How a nanobody holds ArnR1-like winged helix-turn-helix domain-containing protein, one mutation at a time

The target is an ArnR1-like winged helix-turn-helix domain-containing protein from Candidatus Bathyarchaeota archaeon.

Target sequence: MKLDFPSGRRGSLVITVTILRAARKGMLKTHLISSVSLSCEQFNRYLGFLKAKGFVEGYGRLYKTTEKGLELISEFESSPLTRSVLTT

Starting nanobody, numbered straight along the chain: QVQLVESGGGLVQAGGSLRLSCAASRRTGRIANMAWFRQAPGKEREFVAKINFLLDLITYGDSVKGRFTISRDKGKNTVYLQMDSLKPEDTAVYYCAAEERRRGGGGYTYDVYWGQGTQVTVSS

Here is the predicted structure of the unmutated complex.
């Protein structure tokens, strides 16, 4: 079973990267939720996707962006093809 | 330097199907994205479909959504474009693009490489 990328094409990648940036040094789930202005249900869907794909790892109640997650941040900031999709 | 080999183009009647493929070789880094674009005579190049390899996220242009399907071989840098319910308006040269990510200079460098294109002609 494969988890799908959360809905909302323009906002979903931005929200994903926002979560990954916030969790770079490890962060409590409650603080992550407040950082992105999502409902708990919406946030859990994003977090579930990020964990399943290996972009973030859990450590008790702390969540930390993995090296793969840092690569995704880099793509969002610098990749021409990733960036071009966002601007259409 | 990445080389792209496209295949599968040709002539087909409206309502028919074609499958394009594109293989990336000679890469020195990881492929971040592979995509299909098309260009009809006298028009600007148009985005068709893309796979982002980190997210396994597929994106389609509005004009092909629901009719075209992009896919890839797991663990390979080969992508496919299944083109169904073809219309004369789909007639164009189809280009594969691959984006290579390499380490360099204290960060990552992203470079986009393009294939030579394959002609798709849809007759009525």
């Amino acid at each position: 079973m494969k988890l799908d990328f959360p809905s909302g094409r323009r906002g979903s990648l931005v929200i994903t990267v926002t979560i990954l940036r916030a969790a770079r040094k490890g962060m409590l789930k409650t603080h992550l939720i407040s950082s992105v202005s999502l409902s708990c249900e919406q946030f859990n869907r994003y977090l579930g996707f990020l964990k399943a794909k290996g972009f973030v790892e859990g450590y008790g109640r702390l969540y930390k962006t993995t090296e793969k997650g840092l690569e995704l941040i880099s793509e969002f900031e610098s990749s021409p093809l990733t960036r071009s999709v966002l601007t259409t | 330097q990445v080389q792209l080999v496209e295949s599968g183009g040709g002539l087909v009647q409206a309502g028919g199907s074609l499958r394009l493929s594109c293989a990336a070789s000679r890469r020195t880094g990881r492929i971040a994205n592979m995509a299909w674009f098309r260009q009809a005579p006298g028009k600007e190049r148009e985005f068709v479909a893309k796979i982002n390899f980190l997210l396994d996220l597929i994106t389609y242009g509005d004009s092909v959504k629901g009719r075209f399907t992009i896919s890839r071989d797991k663990g390979k840098n080969t992508v496919y474009l299944q083109m169904d319910s073809l219309k004369p308006e789909d007639t164009a040269v189809y280009y594969c693009a691959a984006e290579e990510r390499r380490r360099g200079g204290g960060g990552y460098t992203y470079d986009v490489y393009w294939g030579q294109g394959t002609q798709v002609t849809v007759s009525s």

Every structure and every outcome here is computed: the verdicts on binding reflect how good the modelled interface looks, and no experiment stands behind them.

Q: The starting nanobody is the first reference. Do E99S, Y110F and V112A, all in CDR3, together favour or disfavour binding to the target?

A: Together they are predicted to disfavour it, so the reference stays. E99 hydrogen-bonds to the target's S79 and to the backbone of its L81; S99 only rests against L81. Y110 gives up its hydrogen bonds to S74 and the backbone of E75, and F110 keeps just P80. A112 merely grazes L81, where V112 also covered P80. The whole pose moves too. Lost contact probably matters, but this mutant can't say which mutation costs most.

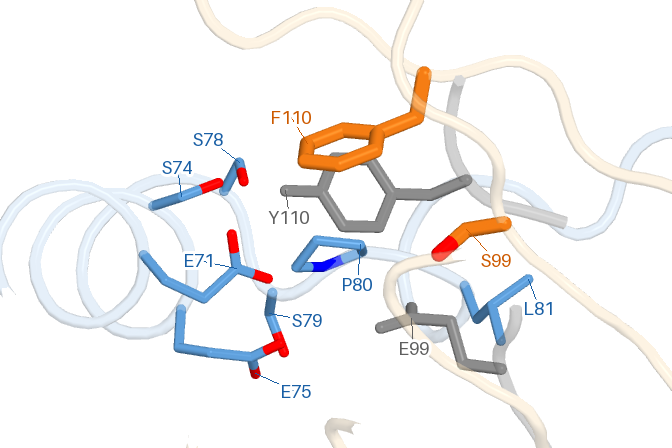
Close-up of Y110F and E99S, with the old side chains gray, the new ones orange and the target's E71, S74, E75, S78, S79, P80 and L81 blue. Each close-up shows one of several predicted models, with close polar atoms joined by dashes; the text goes by what most predictions agree on, which may be fewer bonds.

Q: Does Y110W, in CDR3, hurt or help the binder's binding to the target?

A: It hurts, and the predicted drop is large; the reference is unchanged. Y110 lies against the target's E75, S78, S79 and P80, with hydrogen bonds to S74 and the backbone of E75. With W110, the model finds no placement it trusts, so there are no new contacts to read. Tryptophan is aromatic like tyrosine but bulkier, and the extra size may be what this spot resists.

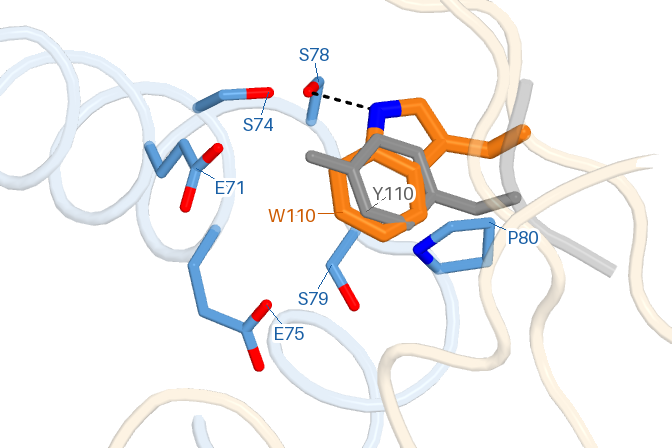
Close-up of Y110W with the target's E71, S74, E75, S78, S79 and P80.

Q: If the Y110F mutant were made, would it lose grip on the target?

A: No, its grip is expected to stay about the same, and the reference is kept. F110 loses both of tyrosine's hydrogen bonds, to S74 and to the backbone of E75, yet still lies against the target's E75, S78 and S79. Since only the hydroxyl is removed, the ring probably contributes more here than the hydroxyl does.

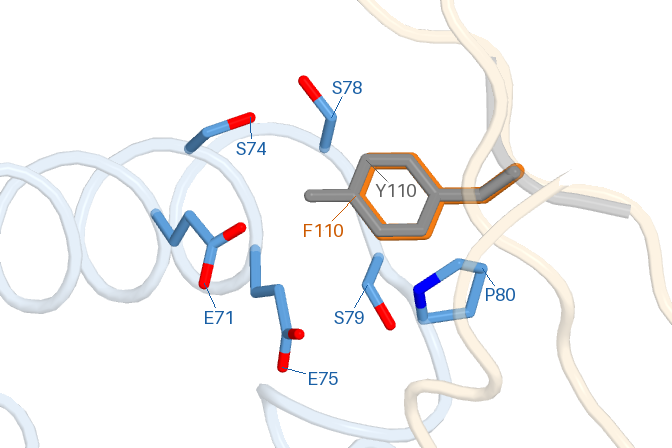
Close-up of Y110F with the target's E71, S74, E75, S78, S79 and P80.

Q: How would N33S, in CDR1, change the binder's engagement with the target?

A: It is predicted to strengthen engagement, and S33 joins the reference. That is surprising from the local contacts: N33 hydrogen-bonds to the target's S79 and T82 and touches L81, while S33 only skims L81. But the pose shifts. The binder's A35 now meets L81, and its F37 reaches S84 and V85, while L54 loses E71. The smaller serine may allow this new seating, though the contacts alone don't prove it.

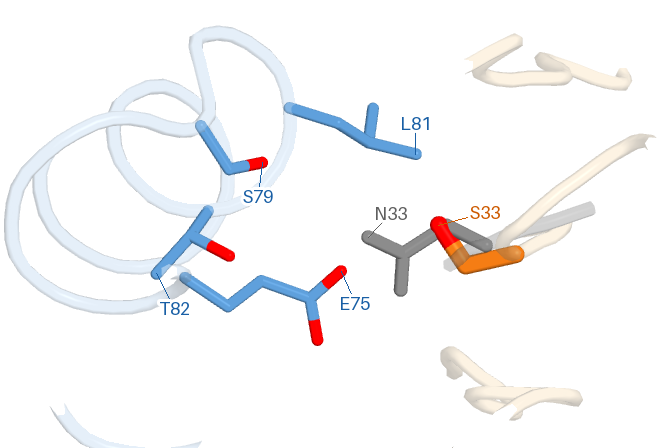
Close-up of N33S with the target's E75, S79, L81 and T82.

Q: Does N52L, in CDR2, favour or disfavour binding to the target?

A: It strongly disfavours binding, by prediction, and is not carried forward. N52 hydrogen-bonds to the target's E75, a helix residue; L52 just brushes it. The pose shifts, bringing a salt bridge from the binder's R30 to E71 but costing F37 its contacts with S84 and V85, and F47 its backbone hydrogen bond to T88. Leucine's side chain cannot hydrogen-bond, which makes it a poor partner for a charged glutamate.

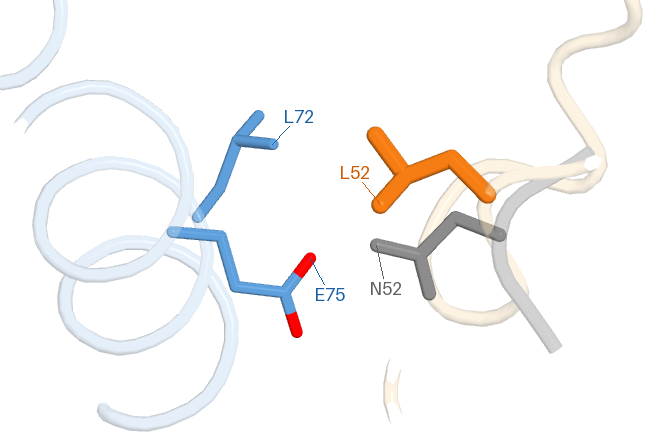
Close-up of N52L with the target's L72 and E75.

Q: Do N52L in CDR2 and Y110W and V112L in CDR3, made together, hurt or help the binder's binding to the target?

A: They hurt, with a large predicted loss, so the reference stands. Before the change, N52 bonds to the target's E75, Y110 lies against S78, S79 and P80, and V112 covers P80 and L81. Afterwards the model has no placement it trusts for any of the three. N52L and Y110W each fare badly alone, which may account for the result; V112L can't be judged from this mutant.

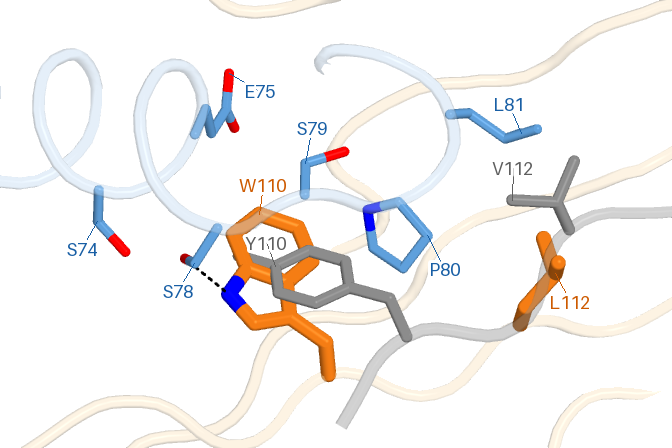
Close-up of Y110W and V112L with the target's S74, E75, S78, S79, P80 and L81.

Q: If the L55F mutant were made, with its change in CDR2, would it lose grip on the target?

A: No, its grip is predicted to tighten, and F55 enters the reference. L55 already sits against the target's own F55 and its K68, E71 and L72; the binder's new F55 keeps all four and adds E75. There are costs elsewhere: A35 leaves L81, and the salt bridges from D56 to K53 and from R101 to E71 disappear. The larger aromatic side chain probably covers this mostly helical patch better.

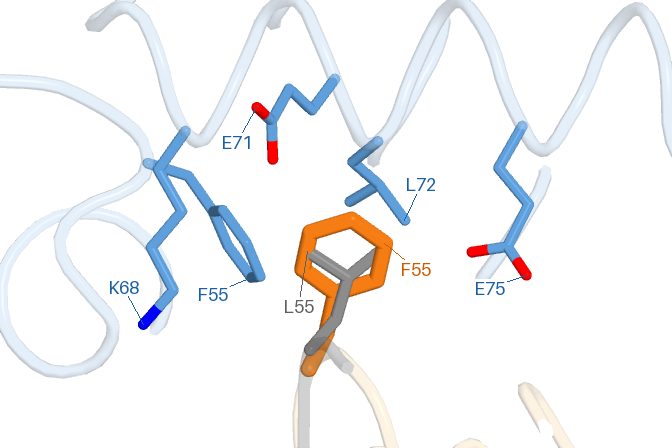
Close-up of L55F with the target's F55, K68, E71, L72 and E75.

Q: How would T59N, in CDR2, change the binder's engagement with the target?

A: It is predicted to weaken engagement greatly, so T59 stays. T59 rests against the target's R9 and R10, whereas N59 only grazes G8 and R9. Nearby, K65 also loses R9, and F47 loses its backbone hydrogen bond to T88. Asparagine lacks threonine's methyl group, which may leave it less able to settle against the arginine side chains.

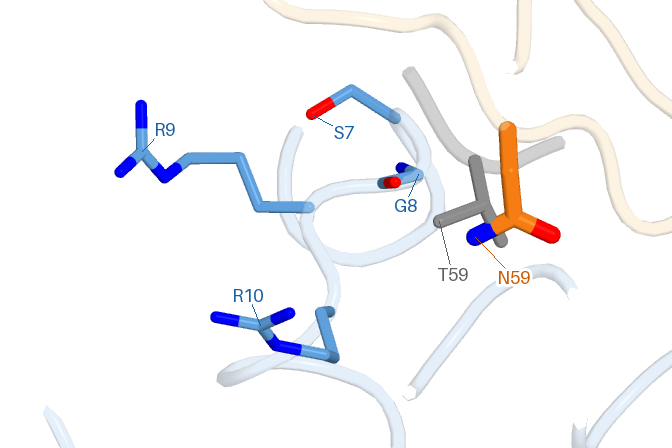
Close-up of T59N with the target's S7, G8, R9 and R10.

Q: Does E99S, on its own in CDR3, favour or disfavour binding to the target?

A: It is predicted to disfavour binding strongly, and the reference keeps E99. That glutamate hydrogen-bonds to the target's S79 and to the backbone of L81, despite sitting near the like-charged E75. With S99, the model no longer commits to a pose. Serine is polar but shorter and uncharged, so it may be unable to replace what the acid does.

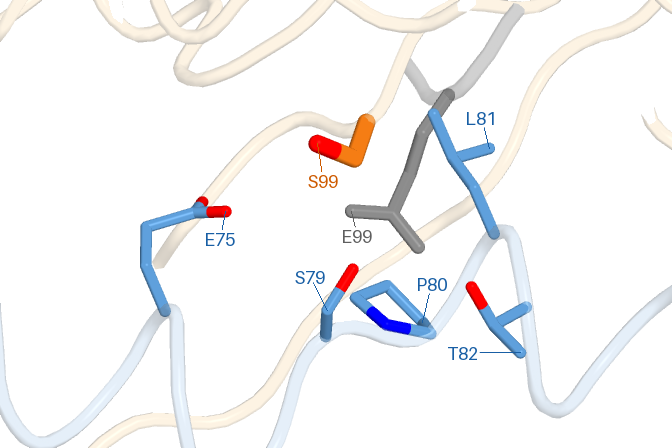
Close-up of E99S with the target's E75, S79, P80, L81 and T82.

Q: Does E99D, at the same CDR3 position, hurt or help the binder's binding to the target?

A: Neither, by prediction: it comes out about level, and the reference is retained. D99 keeps the hydrogen bond to the target's S79 and the contact with L81, but loses the bond to L81's backbone. It remains near E75. Elsewhere R101 regains its salt bridge with E71, while K50 loses T82 and V85 and the binder's F55 loses E75. Keeping the acid group is the likely reason so little changes.

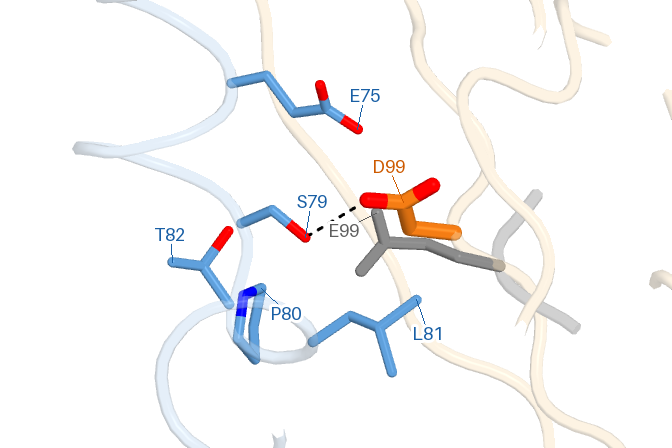
Close-up of E99D with the target's E75, S79, P80, L81 and T82.

Q: If the E99I mutant were made, would it lose grip on the target?

A: Yes, its grip is expected to loosen a great deal, and E99 remains. The hydrogen bonds to the target's S79 and to the backbone of L81 have no counterpart, and the model gives no pose worth trusting. Isoleucine is bulky enough to fill space but has no polar group in its side chain, which probably explains the poor fit beside S79.

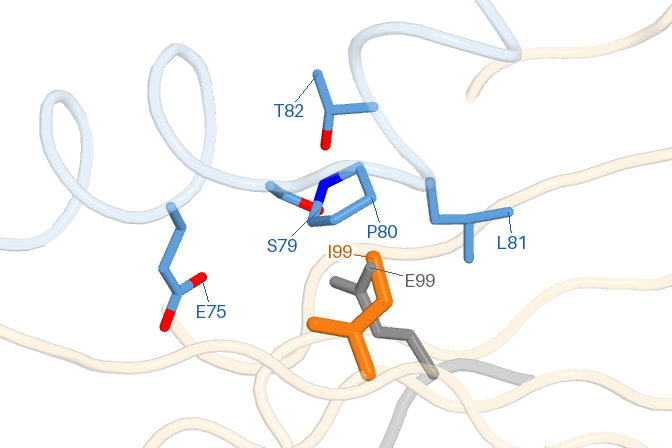
Close-up of E99I with the target's E75, S79, P80, L81 and T82.

Q: How would L57S, in CDR2, change the binder's engagement with the target?

A: It is predicted to weaken engagement severely, so L57 is kept. L57 lies among the target's F49, F55 and L72, an oily neighbourhood. With S57, no reliable placement emerges. Serine is small and polar, and so likely a poor substitute for leucine against such greasy partners.

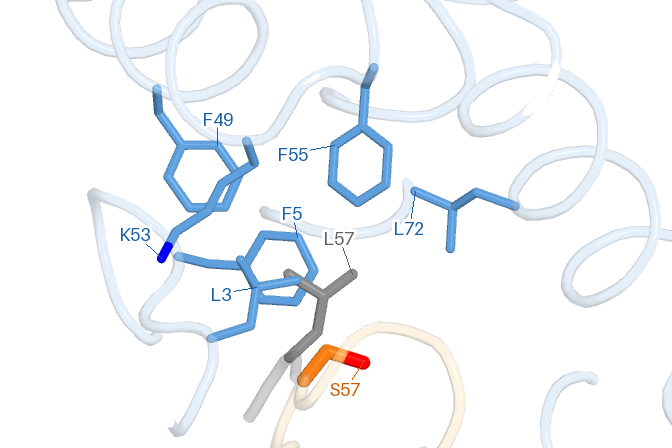
Close-up of L57S with the target's L3, F5, F49, K53, F55 and L72.

Q: Does L54R, in CDR2, favour or disfavour binding to the target?

A: It strongly disfavours binding in the prediction, and L54 stays. Locally it looks appealing: L54 only skims the target's E75, while R54 forms a salt bridge with E71. Yet F47 loses its backbone hydrogen bond to T88, K50 loses V85, and L57 loses the target's F55. Those losses may contribute, but the contacts don't fully explain so large a drop.

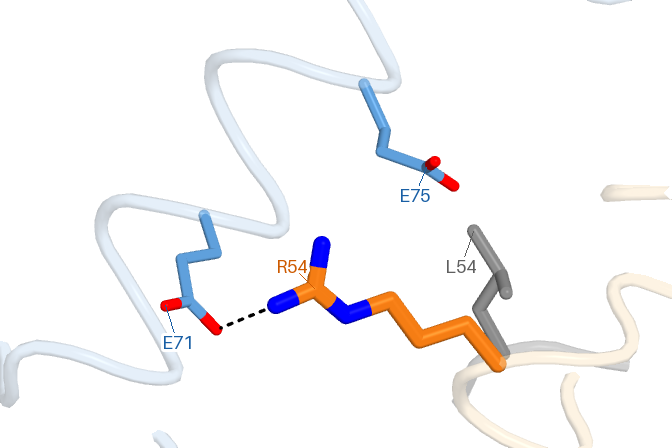
Close-up of L54R with the target's E71 and E75.

Q: Does Y110A, in CDR3, hurt or help the binder's binding to the target?

A: It hurts, with a large predicted loss, and the reference retains Y110. In this pose Y110 covers the target's E75, S78 and P80; A110 just touches P80. K50 gains a salt bridge with E75 and Y108 moves against that same residue, without rescuing the mutant. Alanine has no ring to spread over this surface, the likeliest reason for the loss.

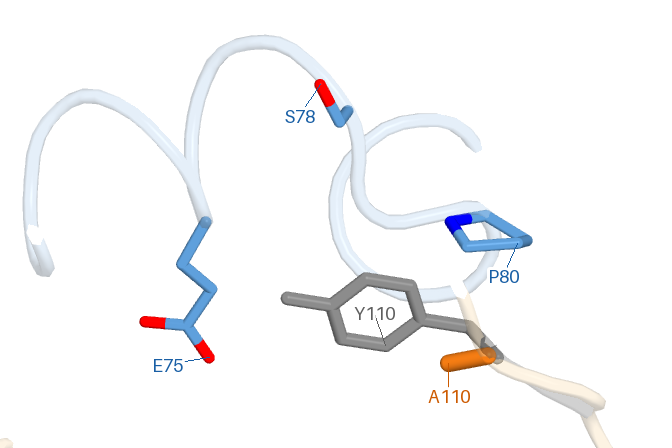
Close-up of Y110A with the target's E75, S78 and P80.

Q: If a mutant combined A32S in CDR1, I58H in CDR2 and V112L in CDR3, would it lose grip on the target?

A: No, its grip is predicted to tighten greatly, and all three mutations join the reference. I58 scarcely meets the target's G8, whereas H58 hydrogen-bonds to D4 through both its backbone and its side chain. S32 lightly touches E75, and L112 holds the same P80 and L81 as V112. Histidine's polar ring plausibly suits an acidic partner, but the three mutations arrive together, so credit can't be assigned.

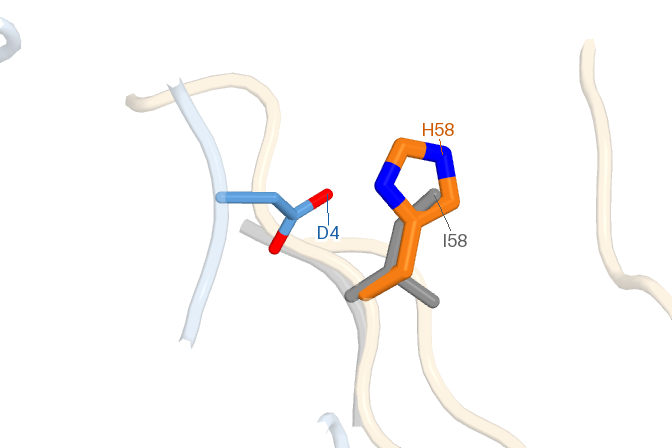
Close-up of I58H with the target's D4.

Q: How would N52L, F55L and H58P, all in CDR2, change the binder's engagement with the target?

A: Together they are predicted to weaken it greatly, and none is carried forward. L52 leans on the target's E75 without N52's hydrogen bond. L55 trades K68 and E71 for F5 and F49, and loses a backbone hydrogen bond to K53. P58 has no lasting contact, so both bonds to D4 vanish. The pose also shifts. Lost hydrogen bonding is a plausible cause, shared among the mutations in unknown proportion.

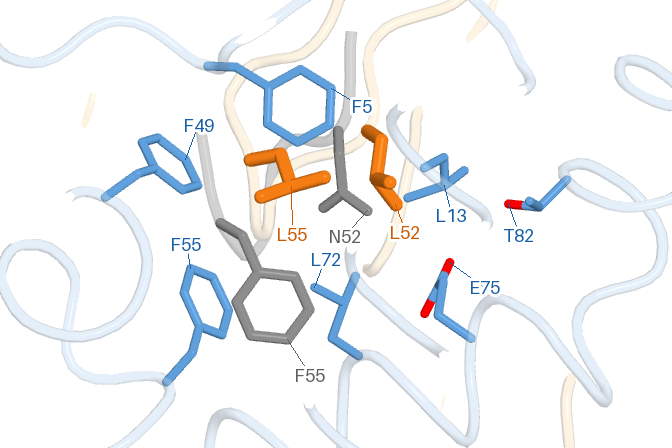
Close-up of F55L and N52L with the target's F5, L13, F49, F55, L72, E75 and T82.

Q: Do K50Y and F55L in CDR2 and L112F in CDR3, taken together, favour or disfavour binding to the target?

A: They are predicted to disfavour it strongly, and the reference holds. Y50 keeps K50's hydrogen bond to the target's T82 and its contact with L81, adding V85. L55 touches the same residues as F55 but loses the backbone bond to K53. F112 keeps L81 and drops P80. F37 and F47 also lose contacts near the target's C-terminal end. Nothing here separates the three mutations, and the contacts explain the size of the drop only in part.

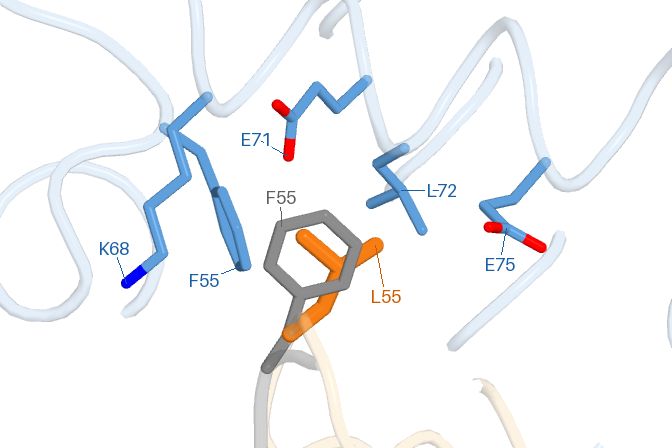
Close-up of F55L with the target's F55, K68, E71, L72 and E75.

The best design overall is therefore the one carrying N33S, L55F, A32S, I58H and V112L, predicted to be far better than the start.

Final nanobody: QVQLVESGGGLVQAGGSLRLSCAASRRTGRISSMAWFRQAPGKEREFVAKINFLFDLHTYGDSVKGRFTISRDKGKNTVYLQMDSLKPEDTAVYYCAAEERRRGGGGYTYDLYWGQGTQVTVSS

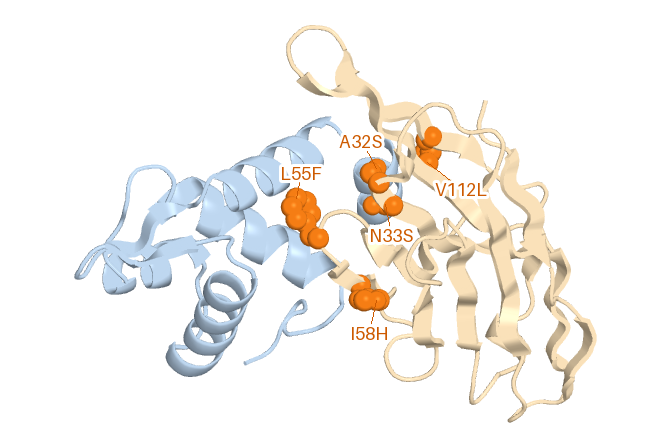
The whole final complex, with the target pale blue, the binder pale orange and the side chains that differ from the start shown as orange spheres.

What does this target want from a binder? The predictions favor an oily CDR2 surface against the target's F49, F55 and L72: leucine at 57, and phenylalanine over leucine at 55. They favor asparagine at 52 to hydrogen-bond with E75, and threonine at 59 beside R9 and R10. In CDR3 they favor an acid at 99, glutamate or aspartate, near S79 and L81, and a single-ring aromatic at 110, with or without the hydroxyl, over E75, S78 and P80. Serine at 33 is favored, though its own contacts don't show why. Histidine at 58, facing D4, and leucine at 112, against P80 and L81, look promising, but they come as a package with S32.

The predictions advise against leucine at 52, serine or isoleucine at 99, tryptophan or alanine at 110, serine at 57 and asparagine at 59. They also warn against arginine at 54, even though it gains a salt bridge: one attractive new contact doesn't guarantee a better interface. Proline at 58, tyrosine at 50 and phenylalanine at 112 appear only in losing combinations, so the case against each is weaker.